Nanobody variants against an HPr family phosphocarrier protein

Target, an HPr family phosphocarrier protein from Lentisphaerota: MASKTVTIQNPHGIHVRPAMLIVKATQGYSGTITVCRPGETEINLNSALALMALALRLGDTVTVCVNGPDEKQKCNEISELIASKFDFPDT

Starting nanobody, numbered sequentially like the target: QVQLQESGGGLVQAGGSLRLSCAASGRSFSFYNMGWFRQAPGKEREFVATISSSGSSTYYTDSVKGRFTISRDNAKNTVYLQMNSLKPDDTAVYYCAALVAGGDISRSPEDAVYWGQGTQVTVSS

A model of the two together, with the target as the first chain:
Amino acid sequence: MASKTVTIQNPHGIHVRPAMLIVKATQGYSGTITVCRPGETEINLNSALALMALALRLGDTVTVCVNGPDEKQKCNEISELIASKFDFPDT
Amino acid sequence: QVQLQESGGGLVQAGGSLRLSCAASGRSFSFYNMGWFRQAPGKEREFVATISSSGSSTYYTDSVKGRFTISRDNAKNTVYLQMNSLKPDDTAVYYCAALVAGGDISRSPEDAVYWGQGTQVTVSS
Repeated sequence: MASKTVTIQNPHGIHVRPAMLIVKATQGYSGTITVCRPGETEINLNSALALMALALRLGDTVTVCVNGPDEKQKCNEISELIASKFDFPDT
Repeated sequence: QVQLQESGGGLVQAGGSLRLSCAASGRSFSFYNMGWFRQAPGKEREFVATISSSGSSTYYTDSVKGRFTISRDNAKNTVYLQMNSLKPDDTAVYYCAALVAGGDISRSPEDAVYWGQGTQVTVSS
């Protein structure tokens, strides 16, 4: 199992579009990927609704846990994506 | 964070060729599918080509098939678009995009996490 804690950097937090992108990035992985707020119960990162229910906002921390093939690399990739600034101007 | 910078645009005669490059900064380039999109004045940004994160699969919009070739070099963090047999209808700003890789390869701009600034391609008759 690999884990990493990251801080949300997206100005509007993890709203519907970032949540859908994050969940899409987990598709096809044969292991398990979970997230939780510190000290809270993990949720499986296969549902955008479950991810949105965490109500993650700019500056919140979340822990990503991965169990499966290449779990350290996968954990780093998913953690970096979750901490992305998704809300860019089109131009 | 990944930053994208396009280059290689310009003015070219119909029937000519251009090669666009998109340099990516950051560690996770090979995590993303990469794509080229274009936007002509007064039109929506449209899909041109995508390449899978490994480079093993490519997809093209119908109007560019056989004329454009997308490729990537993961060691150099660069994606390319070779554009041959250019037509005036190819005139647009061309954007590089990093797209979430998962499930089927994306052709939608909504799957883009990072965008470049764009490079102008103008094809004169």

All structures and effects reported here are computed predictions, not measurements.

Candidate 1. Phe31Arg + Asp111Glu. In the starting nanobody, the first parent, CDR1 Phe31 rests on target Glu77 and Leu81, while CDR3 Asp111 lies against target Leu21 and forms a salt bridge with Lys24. Predicted affinity decreases. Glu111 keeps that bridge and Arg31 makes another with target Glu80, but this may not repay the lost aromatic packing.

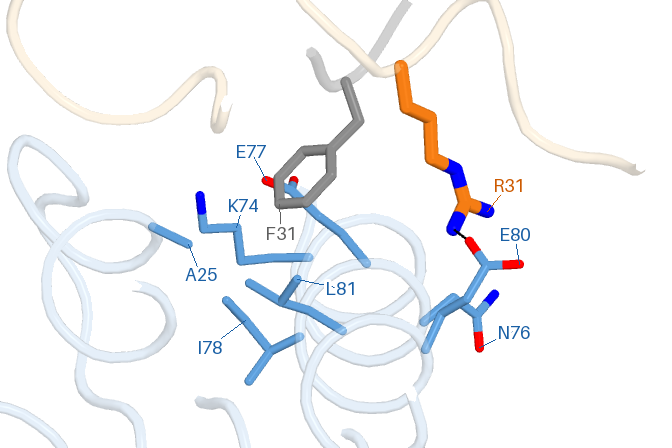
Phe31Arg near target Glu77, Glu80 and Leu81, with the old side chain gray, the new one orange and target residues blue. Dashes in these pictures mark polar contacts in a single prediction; the text goes by what most predictions agree on, which may be fewer bonds.

Candidate 2. Val100Ser + Val113Ser. Both valines are in CDR3: Val100 contacts target Leu21, Lys24 and Ala25, and Val113 contacts Leu81 and Phe86. This is a much poorer predicted binder, with no reliable placement on the target. Small, polar serines probably leave this largely hydrophobic surface poorly covered.

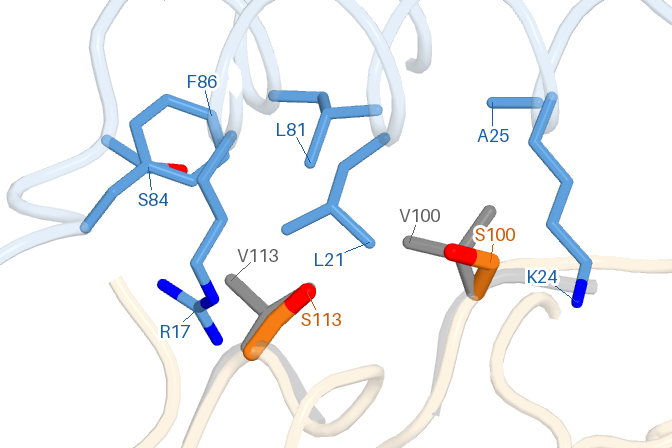
Val100Ser + Val113Ser laid onto the parent's pose, near target Leu21, Ala25, Leu81 and Phe86.

Candidate 3. Ala112Asn. The backbone of CDR3 Ala112 hydrogen-bonds to target Arg17. Predicted affinity drops sharply, and the binding mode becomes uncertain. Asparagine could make the same backbone bond, so its larger, polar side chain may be the difficulty.

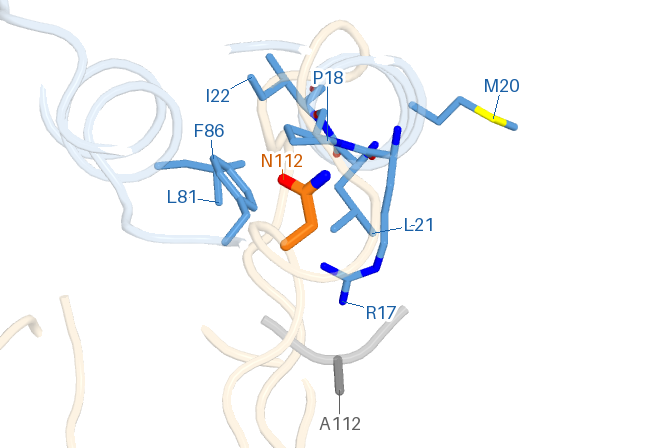
Ala112Asn laid onto the parent's pose, near target Arg17, Leu21 and Phe86.

Candidate 4. Val100Ala + Asp111Thr. Both original residues touch target Leu21, and Asp111 pairs with target Lys24. The result is a far poorer predicted binder without a dependable pose. Alanine offers less nonpolar surface and threonine cannot form the salt bridge; either could be responsible.

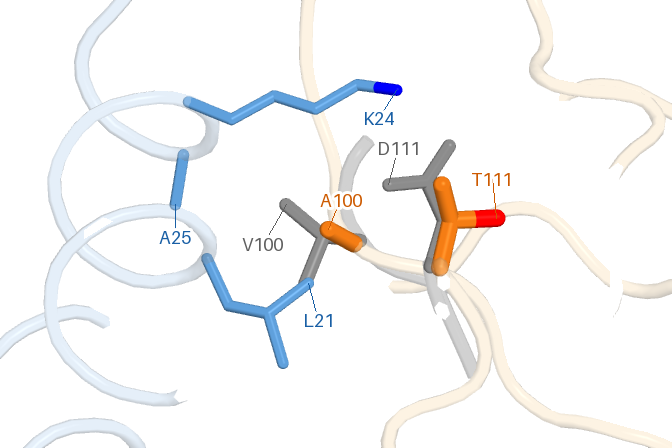
Val100Ala + Asp111Thr laid onto the parent's pose, near target Leu21, Lys24 and Ala25.

Candidate 5. Val100Ile + Ser106Leu. Val100 sits against target Leu21, Lys24 and Ala25, while CDR3 Ser106 only grazes Lys24. Predicted affinity decreases, and the complex is not modelled with confidence. Isoleucine preserves the hydrophobic character, so its extra bulk, or that of Leu106, may be hard to fit.

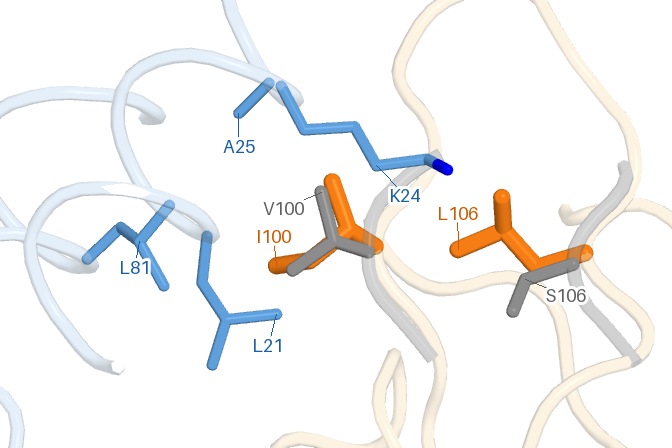
Val100Ile + Ser106Leu near target Leu21, Lys24 and Ala25.

Candidate 6. Val100Ile + Val113Arg. The two valines cover target Leu21, Ala25, Leu81 and Phe86 between them. Predicted affinity falls steeply, with no settled pose. The loss exceeds that of candidate 5, which shares Ile100, suggesting that a long, charged side chain is ill suited to target Leu81 and Phe86.

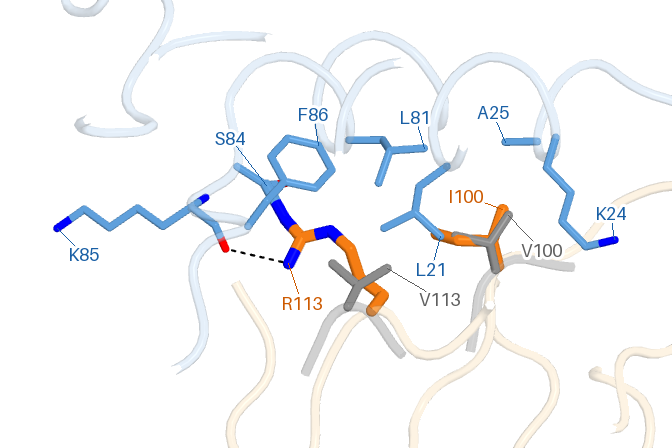
Val100Ile + Val113Arg near target Leu21, Leu81 and Phe86.

Candidate 7. Ala112Pro + Tyr114Leu. In CDR3, the Ala112 backbone bonds to target Arg17, and Tyr114 hydrogen-bonds to target Ser84. The pair makes a much poorer predicted binder whose position is unresolved. Proline may distort the loop, and leucine has no polar group to offer the serine.

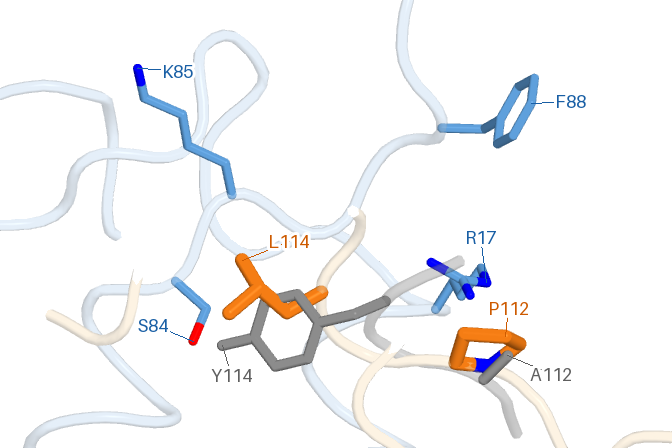
Ala112Pro + Tyr114Leu near target Arg17, Ser84 and Lys85.

Candidate 8. Ala101Leu + Ser106Gln. These CDR3 residues both brush target Lys24, and Ala101 also brushes Ala25. A large decrease in predicted affinity follows, and no trustworthy pose emerges. Such light contacts explain little, though the loop may need small residues to hold its shape.

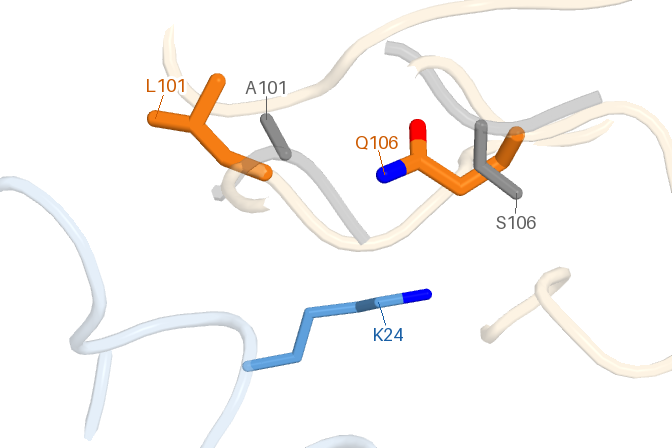
Ala101Leu + Ser106Gln near target Lys24.

Candidate 9. Phe31Ile. The phenyl ring spans target Glu77 and Leu81. The variant is a poorer predicted binder. Ile31 retains only Glu77, and although binder Gly103 gains a backbone bond with target Gln27, binder Glu110 loses its bond to Arg17. The shorter, branched side chain probably covers less of the target helix.

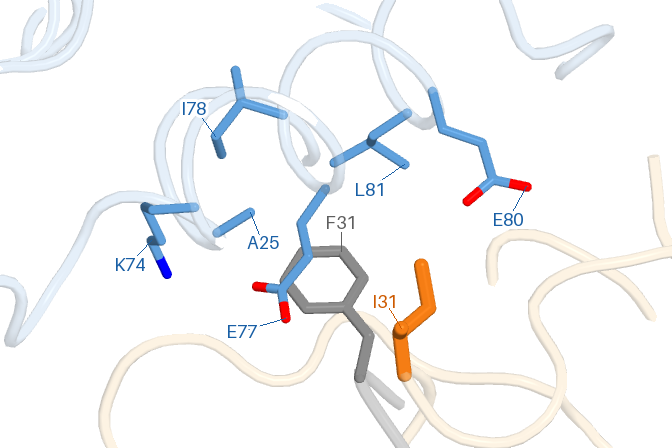
Phe31Ile near target Glu77, Glu80 and Leu81.

Candidate 10. Asn33Asp + Tyr114His. CDR1 Asn33 has no persistent target contact, and Tyr114 bonds to target Ser84. Predicted affinity increases, and this becomes the parent. Asp33 makes no lasting contact either, while His114 lightly meets target Ser84, Lys85 and Asp87. Binder Glu110 loses its bond to target Arg17, but the backbones of binder Val113 and Trp115 now hydrogen-bond to target Asp87. The smaller ring may let this stretch settle against the target loop, although the two changes cannot be separated.

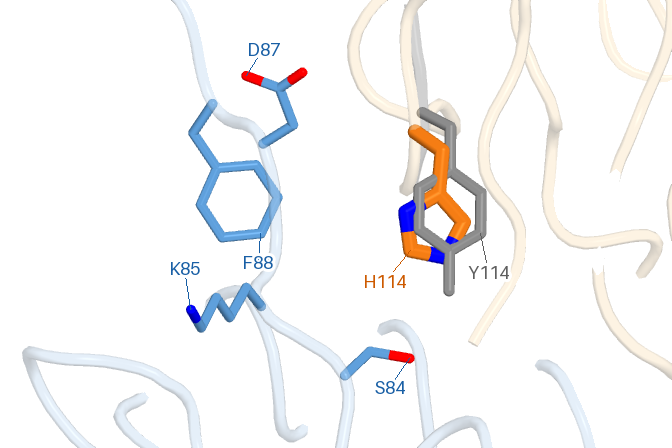
Tyr114His near target Ser84, Lys85 and Asp87.

Candidate 11. Phe31Leu. In the new parent, Phe31 still lies on target Glu77 and Leu81. Predicted affinity decreases. Like isoleucine, leucine keeps Glu77 and loses Leu81, suggesting that the ring's breadth matters beyond hydrophobicity alone.

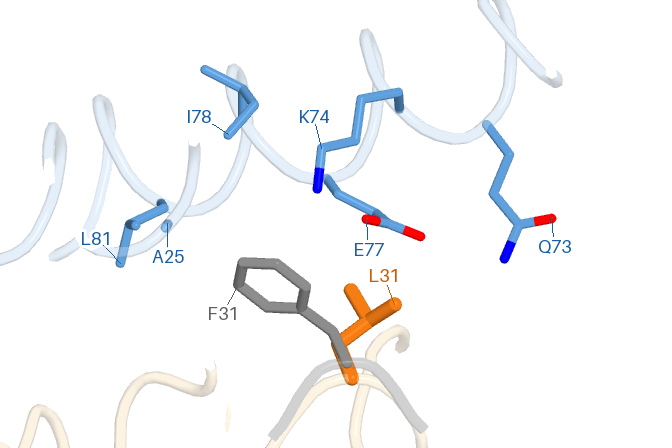
Phe31Leu near target Glu77 and Leu81.

Candidate 12. Ala101Glu + Gly102Phe. In CDR3, Ala101 skims target Lys24 and Ala25, and Gly102 skims Lys24 and Gln27. This is a far poorer predicted binder, with no convincing pose. Glutamate could in principle pair with the lysine, but two larger side chains may crowd the loop or alter its turn.

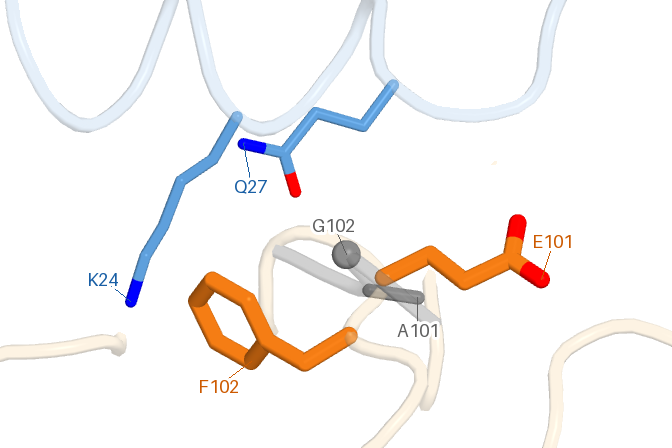
Ala101Glu + Gly102Phe near target Lys24 and Gln27.

Candidate 13. Phe31Tyr + Val100Gln. Phe31 contacts target Glu77 and Leu81, and Val100 now contacts target Lys24 and Ala25. Predicted affinity decreases greatly, leaving the pose uncertain. Both changes add polar groups at packing positions, which may be costly to bury.

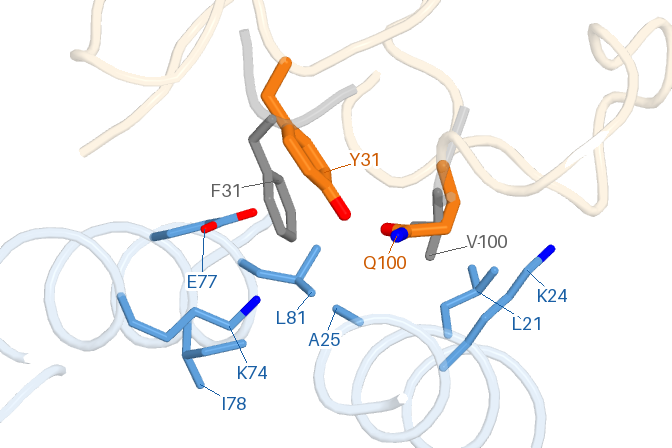
Phe31Tyr + Val100Gln near target Lys24, Ala25, Glu77 and Leu81.

Candidate 14. Gly102Tyr + His114Gly. Gly102 lightly touches target Lys24 and Gln27, as His114 does Ser84, Lys85 and Asp87. The outcome is a much poorer predicted binder. Tyr102 packs against target Gln27, and new contacts form with target Glu80 and Phe88, but binder Val113 and Trp115 lose their bonds to Asp87. A flexible Gly114 may loosen that segment, or the tyrosine may displace the loop.

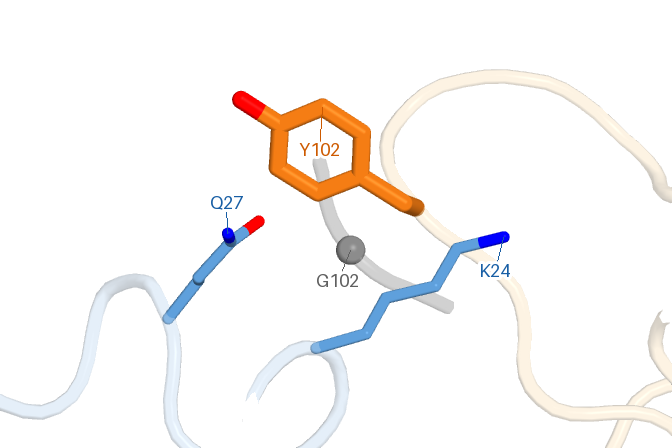
Gly102Tyr near target Lys24 and Gln27.

Candidate 15. Val100Pro + His114Tyr. Val100 rests on target Lys24 and Ala25, and His114 borders target Ser84, Lys85 and Asp87. Predicted affinity drops heavily, and no reliable complex results. Tyrosine was compatible with a defined pose in the starting design, so proline's backbone constraint is the likelier cause.

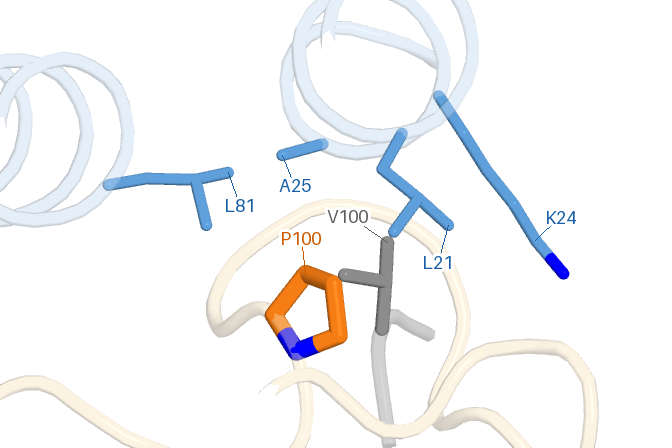
Val100Pro near target Leu21, Lys24 and Ala25.

Candidate 16. Pro109Arg. CDR3 Pro109 makes no consistent contact with the target. The variant is a better predicted binder and becomes the parent. Arg109 makes none either, so contacts do not explain the gain. Removing proline may relax the loop, or the positive charge may suit the target's acidic tail around Asp90.

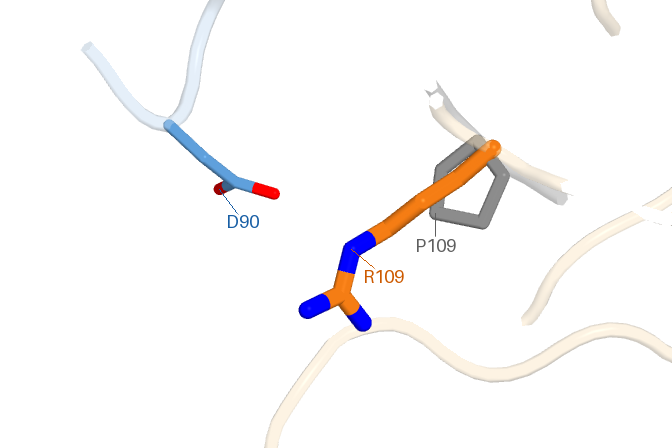
Pro109Arg with target Asp90.

Candidate 17. Tyr32Asn + Val100Ala. CDR1 Tyr32 just reaches target Leu81, and Val100 here contacts target Lys24, Ala25 and Leu81. Predicted affinity is far lower, with the binding mode undefined. Both side chains shrink, probably leaving Leu81 less well covered.

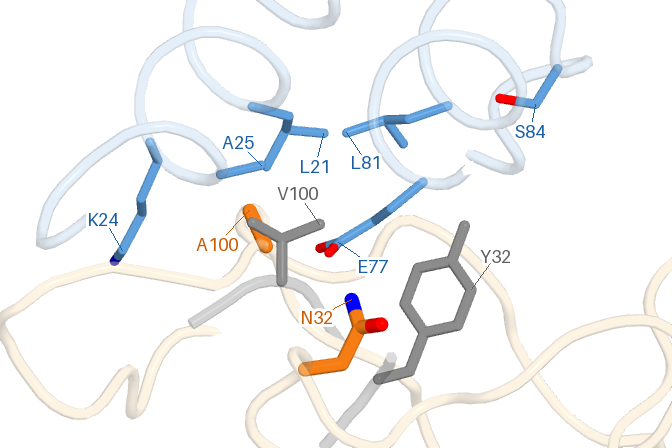
Tyr32Asn + Val100Ala near target Lys24, Ala25 and Leu81.

Candidate 18. Arg109Phe + Val113Tyr. Arg109 has no regular partner, while Val113 sits on target Leu81 and Phe86 and shares a backbone bond with Asp87. This is a poorer predicted binder. Phe109 reaches target Pro89 and Thr91, and Tyr113 adds Leu21, Ser84 and Phe88, yet binder Phe31 loses target Leu81. The bulky tyrosine may disturb neighboring packing, or losing the arginine may outweigh the added contacts.

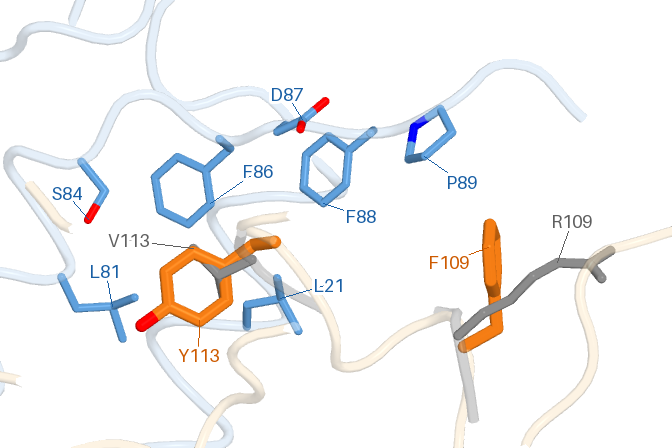
Arg109Phe + Val113Tyr near target Leu81, Phe86, Phe88 and Pro89.

Candidate 19. Arg27Leu + Ser53Thr. CDR1 Arg27 lies close to target Lys4, another positive charge, and CDR2 Ser53 has no stable target contact. Predicted affinity increases, and both changes are kept. Leu27 grazes target Glu80, which gains hydrogen bonds from binder Tyr32 and the Ser28 backbone, while binder Gln1 loses its bond to target Lys85. Relief of charge repulsion may let CDR1 seat more closely, though an indirect effect of Thr53, still without a steady contact, cannot be excluded.

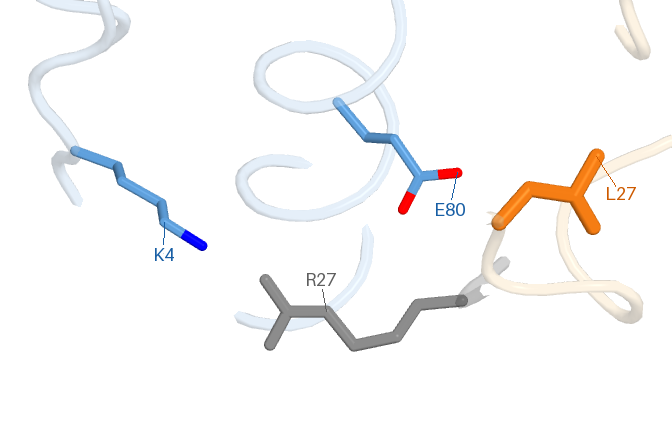
Arg27Leu near target Lys4 and Glu80.

Candidate 19 is the best design overall, carrying Arg27Leu + Asn33Asp + Ser53Thr + Pro109Arg + Tyr114His. It is a far better predicted binder than the starting nanobody, and its interface is modelled with confidence.

Final sequence: QVQLQESGGGLVQAGGSLRLSCAASGLSFSFYDMGWFRQAPGKEREFVATISTSGSSTYYTDSVKGRFTISRDNAKNTVYLQMNSLKPDDTAVYYCAALVAGGDISRSREDAVHWGQGTQVTVSS

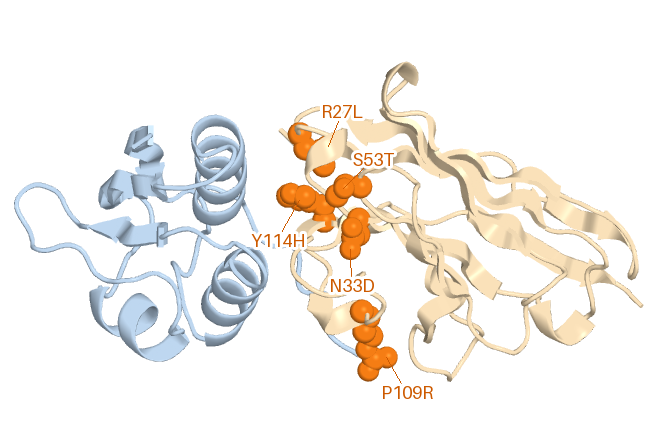
The final complex, with the target pale blue, the binder pale orange and side chains that differ from the start as orange spheres.

For this target, the predictions favor compact hydrophobic side chains in CDR3: Val100 against target Leu21, Lys24, Ala25 and Leu81, and Val113 against target Leu81 and Phe86. Every candidate replacing either valine fares worse, though each also carries a second change. In CDR1, phenylalanine is preferred to isoleucine or leucine at position 31, where it finally rests on target Asn76, Glu77 and Glu80.

Polar contacts surround this core. Binder Ser28 and Tyr32 hydrogen-bond to target Glu80, and an acidic residue at binder position 111 pairs with target Lys24. Backbone bonds link binder Gly103 to target Gln27, and binder Val113 and framework Trp115 to target Asp87, an arrangement that appears with Asp33 and His114. Arginine is favored over proline at binder position 109 despite lacking a steady partner.

The predictions argue against asparagine at binder position 112 and, less directly, against enlarging binder Ala101, Gly102 or Ser106, putting proline at 100 or 112, or placing a positive charge near target Lys4. Additional contacts from bulky residues do not by themselves raise predicted affinity.